The binder covered a largely helical surface of a response regulator transcription factor from Dyella, where exposed hydrophobic side chains lay beside an arginine and an acidic loop. All structures and outcomes described here were computed, and no affinity was measured.

Target sequence: MRGHRHLAGYVSTPPIRVAVLEDDDALREEILLPALSDYGFSTQGAASAADLYRHMLSQQFDMVVLDIGLPDEDGLTVARHLRTMSDIGIVMLTGSTDRQHQIQALHSGADGYLIKPIDLDVLAAALHSLARRMAPFPQGMVADQAPTPRWRLEADGWRLVSPRGKIVALTAIEQCVLTTLTSASDEPVSRESLIQALNHNRYDSDPHSLEMIIHRLRRKVHTQTKEMLPLLTVRNKGYMLPGDAWHKPTMAVG

Starting binder sequence: SLKIDILLVVVNRLQSILERFLDALEEGDRDDEKLDRTQERVLDILEEFLEIVDDLAESDEENRGEYRRIRRQLDQVRDEAEEVFDYYDELRRQ

Predicted starting complex, target first:
């Protein structure tokens, strides 16, 4: 999906720019690009290595998602070239569970790999995890290594980090819910206020009940981190993030 | 610069593709449908990147000399490709 202005310019941190090199038009255009856009990435598709190189001549990317099984070029060779040219993040997609292919992918300079069929939540989490490792870590901000085990939002609410350091990529709806709740730390936010926040932002999903959104978010976080999301239902008042379980958010200024 | 590095990778890749194309013709182990696709692909890449390099040479005075050198390398690859593809076209008539 294309054709809408990204609102990130108002919030100061530009989105992570991801190129997706995949020759299957349906997988690229109908599955990968829309899903990554919903997770807050700025995306560009390429059907071939030559297309990718052409795009790189006119725009900049932070990461490449790269299919190993390209029809006319070895994806491992493309990964080696990209690593030789730059520090761009490289996540490879493979159809093989063969350990030798996994080892070859890592030796090619790739930063990670995923086995098809692709779990889009896992792909988005892998990209966010890589982005976090590539960002310079300020010397005075070693809070991730601090002894306080609290949940935090990073990347303007697109990335949830558990106390154990596990990373969960958030969709636009999930980001909206958690950032709204984080802004009212230690106070319940009414059901009506959360629905209003969802309606006010970009709106491309059907009106699932807020209760279903919260249920799926709790399940997603538990599945990916094995930790329980501290998002409380407060009877007759709405939902709340307990302040003792969450780091206070600091807006990234870019 | 990254743009110059990218263009050099493209030049080197085209040269490798032509070398393998010619080897396939000389060994007599021919898959004409695959060779036809490769021929079309090489010509498309050459057309696109010749235009891109010309645009970059015009818009970037600081690196104009390097882009003109790459342009000449692409011209040499195009000349070689045309000779190889003419030879292939003659072989197909057999």
């Amino acid at each position: 999906m294309r054709g809408h202005r990204h609102l990130a310019g108002y919030v100061s941190t530009p989105p992570i720019r991801v190129a997706v090199l995949e020759d299957d038009d349906a997988l690229r255009e109908e599955i990968l690009l829309p899903a990554l856009s919903d997770y807050g990435f700025s995306t560009q598709g390429a059907a071939s290595a030559a297309d990718l190189y052409r795009h790189m001549l006119s725009q900049q990317f932070d990461m490449v998602v790269l299919d190993i099984g390209l029809p006319d070029e070895d994806g491992l060779t493309v990964a080696r070239h990209l690593r030789t040219m730059s520090d761009i993040g490289i996540v490879m997609l493979t159809g093989s569970t063969d350990r030798q292919h996994q080892i070859q992918a890592l030796h090619s300079g790739a930063d990670g790999y995923l086995i098809k069929p692709i779990d889009l939540d896992v792909l988005a989490a892998a990209l966010h995890s890589l982005a976090r490792r590539m960002a310079p870590f300020p010397q005075g901000m070693v809070a991730d290594q601090a002894p306080t085990p609290r949940w935090r939002l990073e990347a303007d609410g697109w990335r949830l980090v558990s106390p154990r350091g596990k990373i969960v990529a958030l969709t636009a709806i999930e980001q909206c819910v958690l950032t709204t709740l984080t802004s009212a730390s230690d106070e319940p936010v009414s059901r009506e206020s959360l629905i209003q926040a969802l309606n006010h932002n970009r709106y491309d999903s059907d009106p699932h009940s807020l209760e279903m959104i919260i249920h799926r978010l709790r399940r997603k976080v538990h599945t990916q981190t094995k930790e329980m999301l501290p998002l409380l239902t407060v009877r007759n008042k709405g939902y709340m993030l307990p302040g003792d379980a969450w780091h206070k958010p600091t807006m990234a200024v870019g | 610069s990254l743009k110059i590095d990218i263009l050099l990778v493209v030049v080197n890749r085209l040269q490798s593709i032509l070398e393998r194309f010619l080897d396939a013709l000389e060994e007599g182990d021919r898959d004409d449908e695959k060779l036809d696709r490769t021929q079309e692909r090489v010509l498309d890449i050459l057309e696109e990147f010749l235009e891109i390099v010309d645009d970059l040479a015009e818009s970037d005075e600081e690196n104009r000399g390097e882009y003109r050198r790459i342009r000449r390398q692409l011209d040499q690859v195009r000349d070689e490709a045309e000779e190889v593809f003419d030879y292939y076209d003659e072989l197909r008539r057999q």

The binder had 94 residues in three helices. Its first helix lay across target Tyr53, Met56, Leu57, His81 and Met85 and reached loop residue Glu73, while its second met target Ala50, Arg54 and Leu57. Each trial made substitutions in the binder and was compared with the template, the best design up to that point.

## Trial 1: Phe49 and Ile52

Our model suggested that Phe49 to Ala with Ile52 to Leu hindered recognition of the target. Both second-helix residues had touched target Arg54, and Phe49 also Leu57. The variant could not be placed reliably. Losing the ring may have left a gap, although neither change was tested alone.

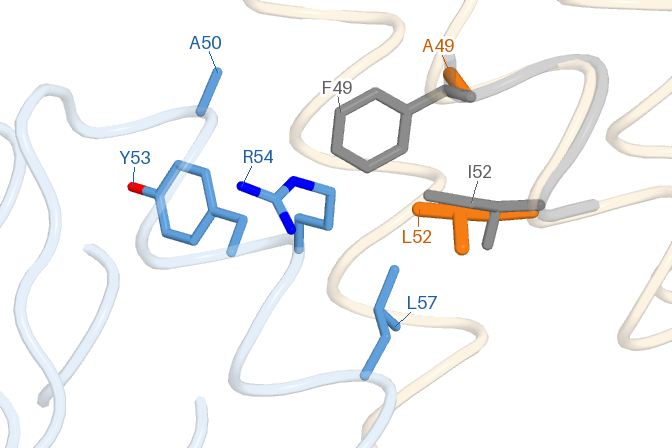
Phe49 to Ala and Ile52 to Leu, overlaid on the template's pose near target Tyr53, Arg54 and Leu57, with old side chains gray, new ones orange and target residues blue. Only one of the repeated predictions is pictured each time, with dashes for its possible hydrogen bonds; the text counts only contacts that most of the models share.

## Trial 2: Ile45 and Phe49

In our computational screen, Ile45 to Met with Phe49 to Leu was predicted to weaken binding. Ile45 had rested on target Ala50, and no dependable binding mode emerged for the variant. Leucine, though hydrophobic, perhaps could not replace the broad aromatic face, but methionine may have shared responsibility.

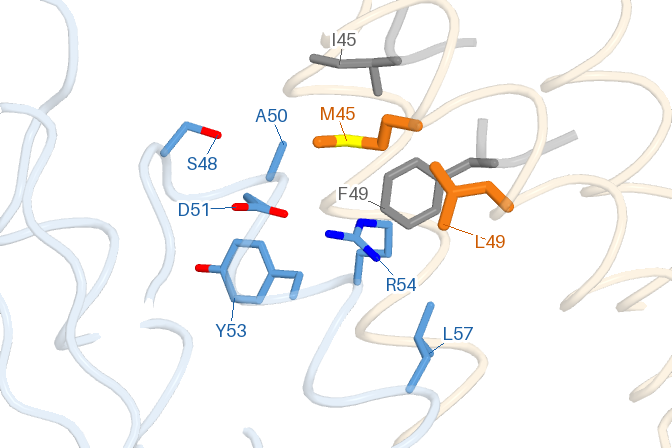
Ile45 to Met and Phe49 to Leu near target Ala50, Tyr53, Arg54 and Leu57.

## Trial 3: Arg41 and Glu48

Arg41 to Asp with Glu48 to Asp probably left the binder holding the target more tightly, according to the prediction. Arg41 had only grazed target Ser48, and Asp41 made no lasting contact. Asp48 stayed against target Arg54, while binder Phe49 gained target Tyr53. A more acidic second helix may have suited the arginine. Both substitutions entered the template.

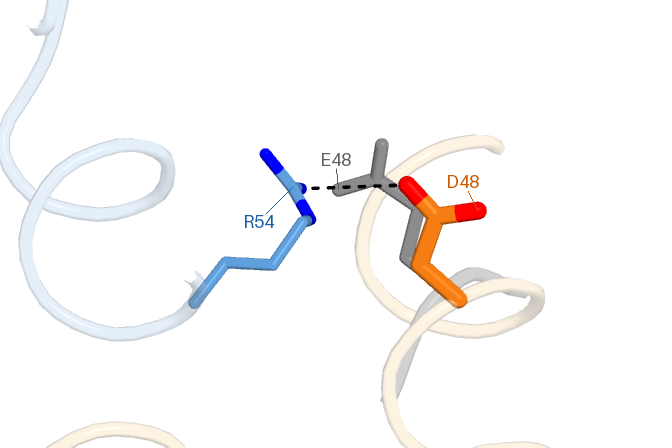
Glu48 to Asp beside target Arg54.

## Trial 4: Lys3

The model suggested that Lys3 to Leu impaired recognition. This first-helix lysine had lain against target Leu57 and hydrogen-bonded to its backbone. The variant's placement was uncertain, plausibly because a leucine side chain offers hydrophobic contact but cannot donate a hydrogen bond.

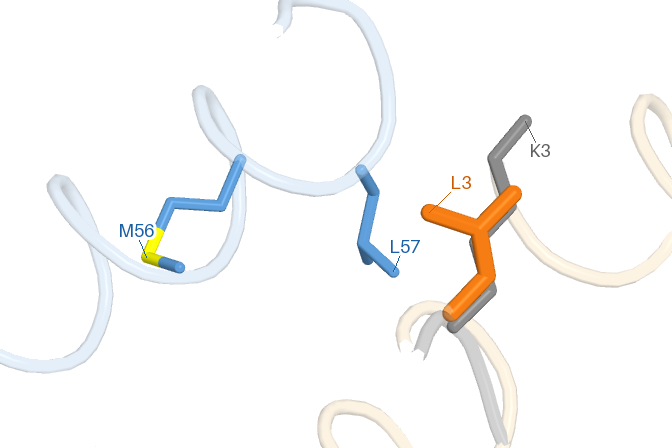
Lys3 to Leu beside target Met56 and Leu57.

## Trial 5: Val9

Val9 to Phe was predicted to weaken binding greatly. The first-helix valine had nestled among target Tyr53, His81 and Met85, whereas the variant found no convincing position. A rigid ring was presumably too bulky for this space.

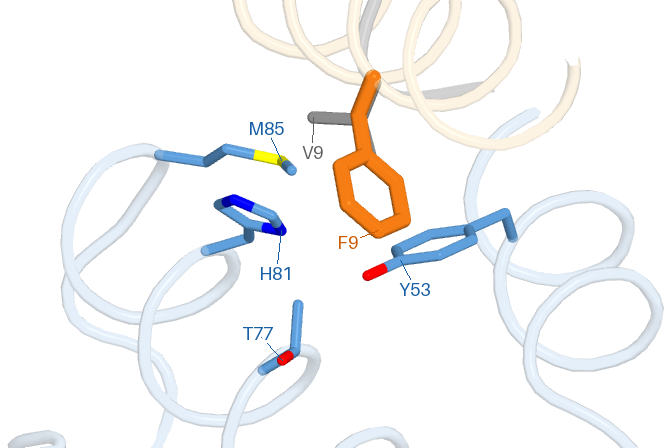
Val9 to Phe among target Tyr53, His81 and Met85.

## Trial 6: Arg13

Arg13 to Leu probably tightened binding, as modelled. The arginine had formed a salt bridge with target Glu73. Leucine gave that up but still touched Glu73 and added target Ala50 and Tyr53. Covering this nonpolar surface was apparently worth more than an ion pair, which must compete with water. Leu13 was carried forward.

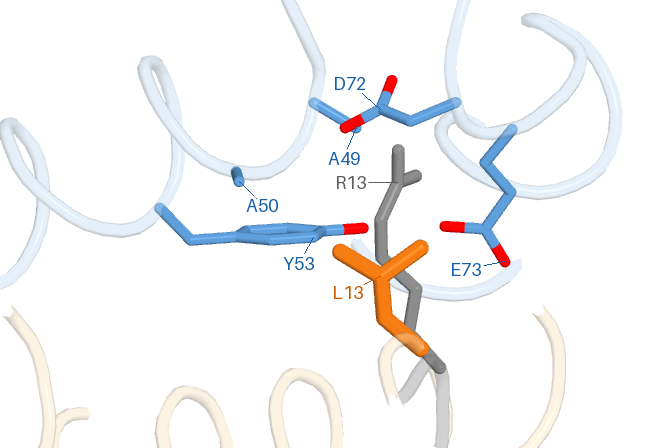
Arg13 to Leu near target Ala50, Tyr53 and Glu73.

## Trial 7: Asp5 and Val9

Our model indicated that Asp5 to Tyr with Val9 to Tyr severely hindered recognition. Asp5 had brushed target Met85, and Tyr5 found no stable partner. Tyr9 kept target His81 and Met85 but lost Tyr53, again suggesting a poor fit for a ring, although Tyr5 may have contributed.

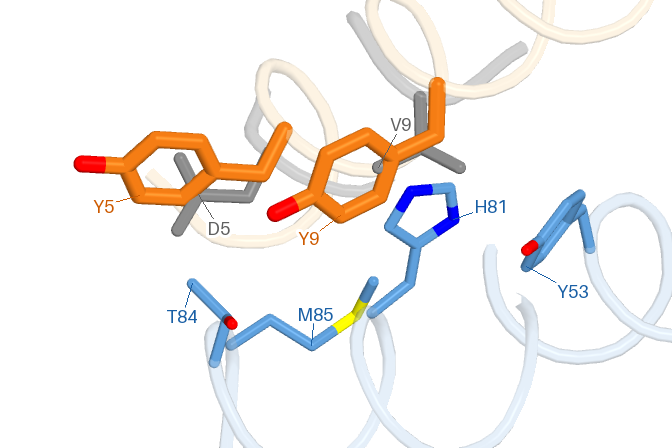
Asp5 to Tyr and Val9 to Tyr near target Tyr53, His81 and Met85.

## Trial 8: Leu25 and Gln73

In the screen, Leu25 to Ala with Gln73 to Leu was predicted to strengthen binding. Neither binder position, in the first and third helices respectively, engaged the target consistently before or after, so the contacts did not explain the gain. Both substitutions were kept.

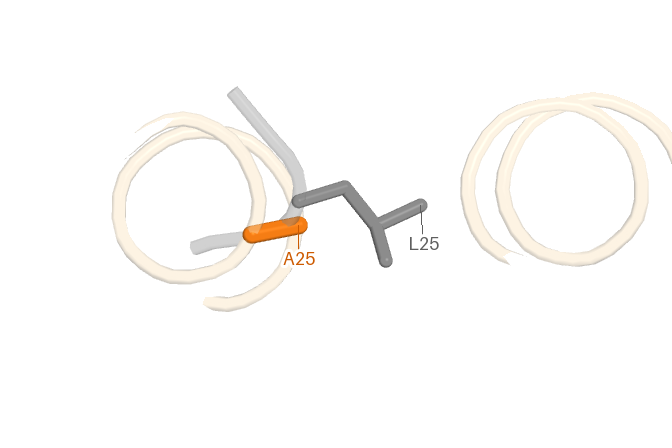
Leu25 to Ala, with no target residue near enough to be drawn.

## Trial 9: Leu7 and Ile45

Leu7 to Glu with Ile45 to Val was expected to leave the binder far more loosely bound. The original residues had contacted target Leu57 and Ala50, respectively, and the new complex could not be modelled with confidence. A charge against Leu57 seemed the likelier cause, but was not isolated.

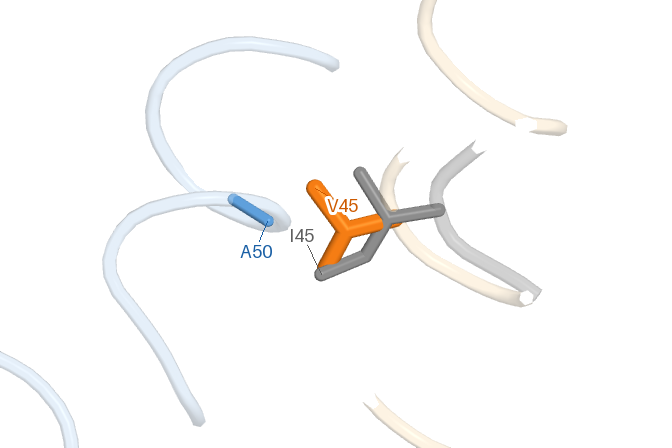
Ile45 to Val near target Ala50, overlaid on the template's pose.

## Trial 10: Leu7 and Phe49

The model suggested that Leu7 to Val with Phe49 to Arg sharply reduced recognition. Both original residues had covered target Leu57, with Phe49 also meeting Tyr53 and Arg54. No reliable arrangement was found. Valine may have fallen short of Leu57, and the new arginine may have repelled Arg54.

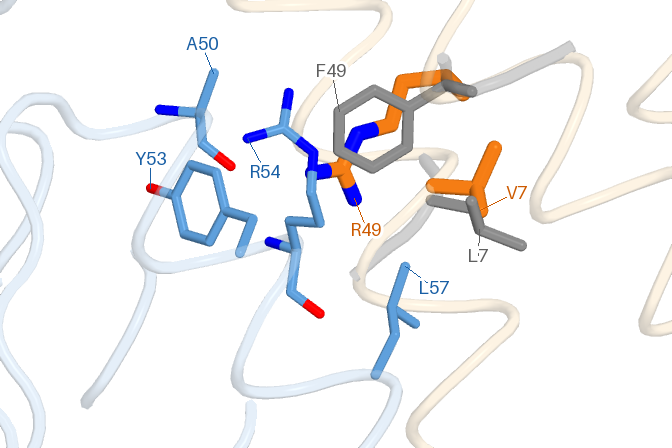
Leu7 to Val and Phe49 to Arg, overlaid on the template's pose near target Tyr53, Arg54 and Leu57.

## Trial 11: Asn12

Asn12 to Asp was predicted to leave binding essentially unchanged. Neither side chain at this first-helix position made sustained contact with the target, so the added charge presumably had little to act on. The template retained Asn12.

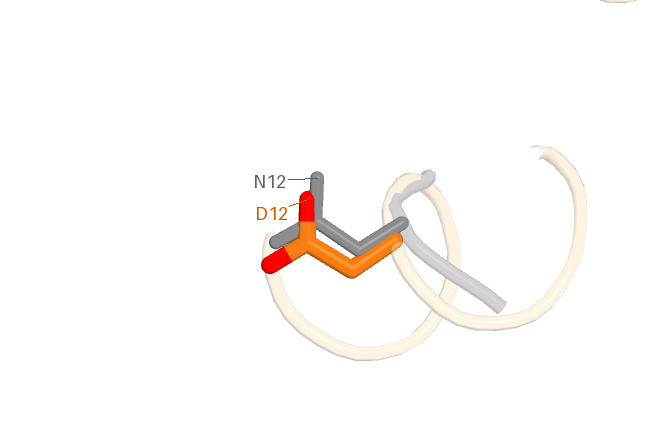
Asn12 to Asp, with no target residue close enough to be shown.

## Trial 12: Leu13 and Phe49

Leu13 to Gly with Phe49 to Trp probably loosened binding greatly, by our calculations. Both original residues had touched target Tyr53, and the variant's position was unresolved. Glycine removes a side chain and tends to destabilize helices, while tryptophan may have crowded its site. Either could have accounted for the loss.

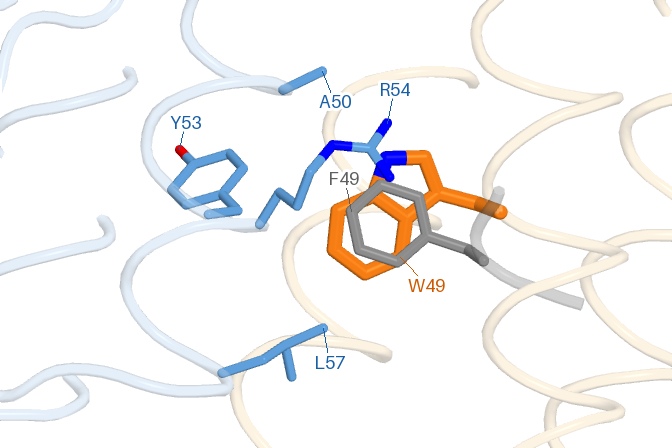
Phe49 to Trp near target Ala50, Tyr53, Arg54 and Leu57.

## Trial 13: Val9 and Glu66

Our model suggested that Val9 to Met with Glu66 to Asp hindered recognition. Methionine preserved the contacts with target Tyr53, His81 and Met85, and position 66, in the third helix, stayed clear of the interface. Even a flexible chain may have been too long at position 9, although the contacts did not show this and Asp66 could have contributed.

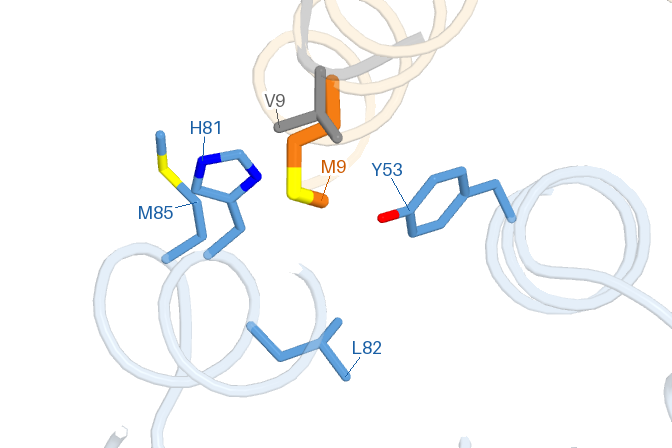
Val9 to Met among target Tyr53, His81 and Met85.

## Trial 14: Ile6 and Ile52

In the screen, Ile6 to Tyr with Ile52 to Asp was predicted to weaken binding. Ile6 had spanned target Tyr53, Met56, Leu57 and Met85, but tyrosine kept only the methionines, and the binder shifted. Where Ile52 had made light contact, Asp52 formed a salt bridge with target Arg54 and touched Leu57. This apparently failed to offset the disturbed hydrophobic center.

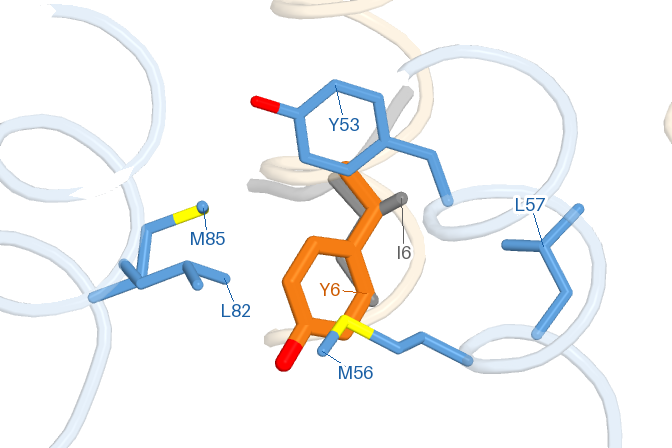
Ile6 to Tyr near target Tyr53, Met56, Leu57 and Met85.

## Trial 15: Val9

Val9 to Phe, repeated on the current template, probably left binding less tight, as computed. This time the ring could be placed against target Tyr53, His81 and Met85, but binder Leu13 lost Tyr53. The extra bulk seemed to be accommodated at the expense of a neighbor one helical turn away.

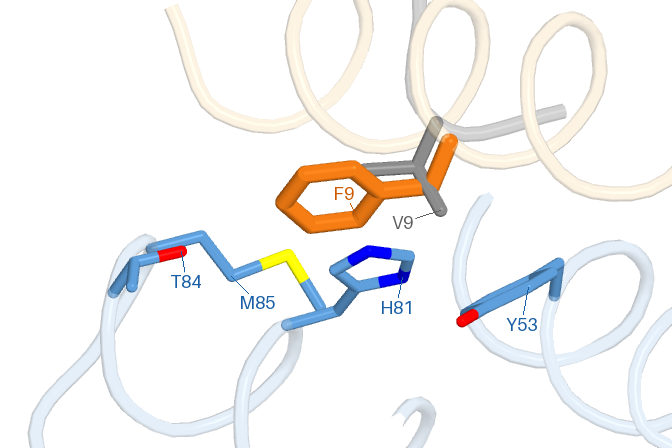
Val9 to Phe beside target Tyr53, His81, Thr84 and Met85.

## Trial 16: Ile45 and Arg92

The model suggested that Ile45 to Ala with Arg92 to Glu enhanced recognition. Alanine gave up the contact with target Ala50, position 92 in the third helix remained off the interface, and binder Asp48 lost a salt bridge with target Arg54. These losses did not explain the gain, but implied that both interactions were dispensable. The template took both substitutions.

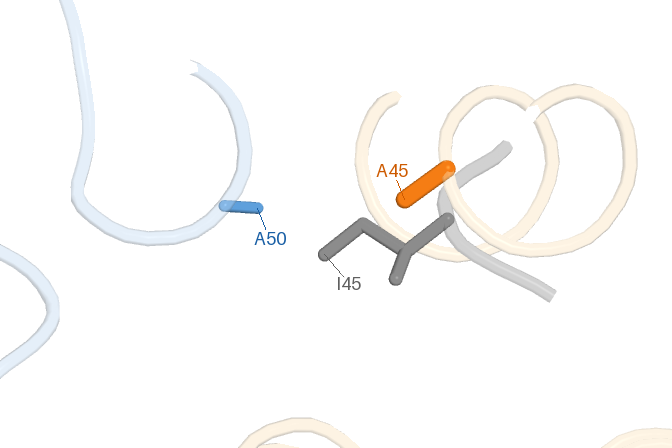
Ile45 to Ala near target Ala50.

## Trial 17: Ile6 and Val9

Ile6 to Val with Val9 to Phe was predicted to weaken binding greatly. The shorter Val6 lost target Met56, while Phe9 retained Tyr53, His81 and Met85, and binder Asp48 regained its salt bridge with target Arg54. Shrinking one side chain evidently did not compensate for enlarging its neighbor.

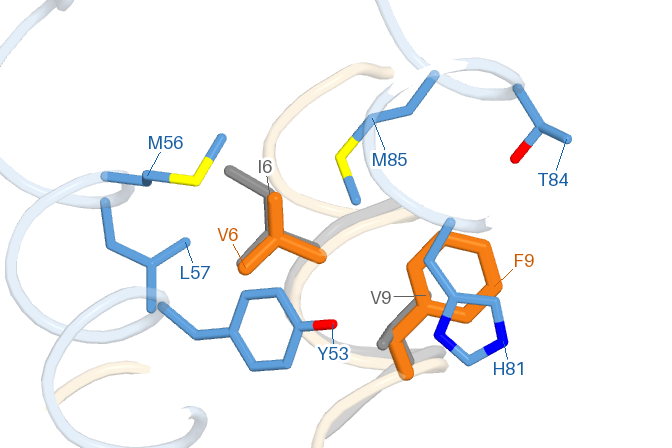
Ile6 to Val and Val9 to Phe near target Tyr53, Met56, Leu57, His81 and Met85.

## The final design

The best design came from trial 16 and was predicted to bind far better than the starting sequence, with a confidently modelled interface. It carried Arg13 to Leu, Leu25 to Ala, Arg41 to Asp, Ile45 to Ala, Glu48 to Asp, Gln73 to Leu and Arg92 to Glu.

Final binder sequence: SLKIDILLVVVNLLQSILERFLDAAEEGDRDDEKLDRTQEDVLDALEDFLEIVDDLAESDEENRGEYRRIRRLLDQVRDEAEEVFDYYDELERQ

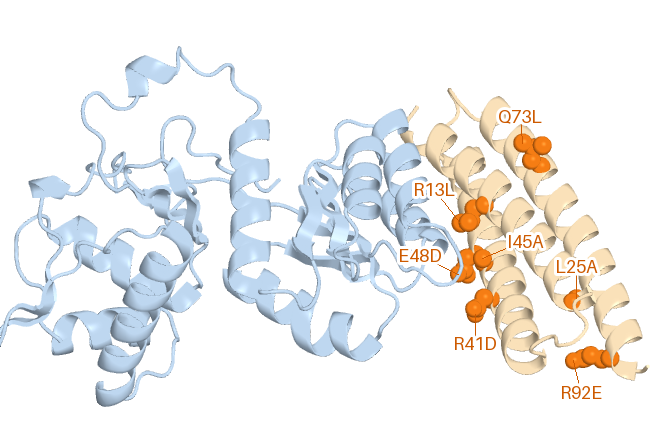
The final complex, with the target pale blue, the binder pale orange and side chains that differ from the start as orange spheres.

## What the target wanted from a binder

The predictions favored a closely fitted, mostly aliphatic first helix. Binder Ile6 spanned target Tyr53, Met56, Leu57 and Met85, supported by Leu2 on Met85, Leu7 on Leu57 and Val10 on Tyr53. Position 9 suited the compact valine, and position 13 suited leucine, which finally covered target Ala49, Ala50 and Tyr53. At the edges, binder Lys3 and Arg20 hydrogen-bonded to the backbones of target Leu57 and Asp72, respectively, although only Lys3 was tested.

On the second helix, the predictions favored Phe49 against target Ala50, Tyr53, Arg54 and Leu57, with Asp48 and Ile52 beside Arg54. Every variant that altered position 6, 7 or 49 fared worse, though always alongside another substitution. The changes to avoid were added bulk at position 9, loss of the hydrogen bond from Lys3, and salt bridges gained at the cost of hydrophobic fit.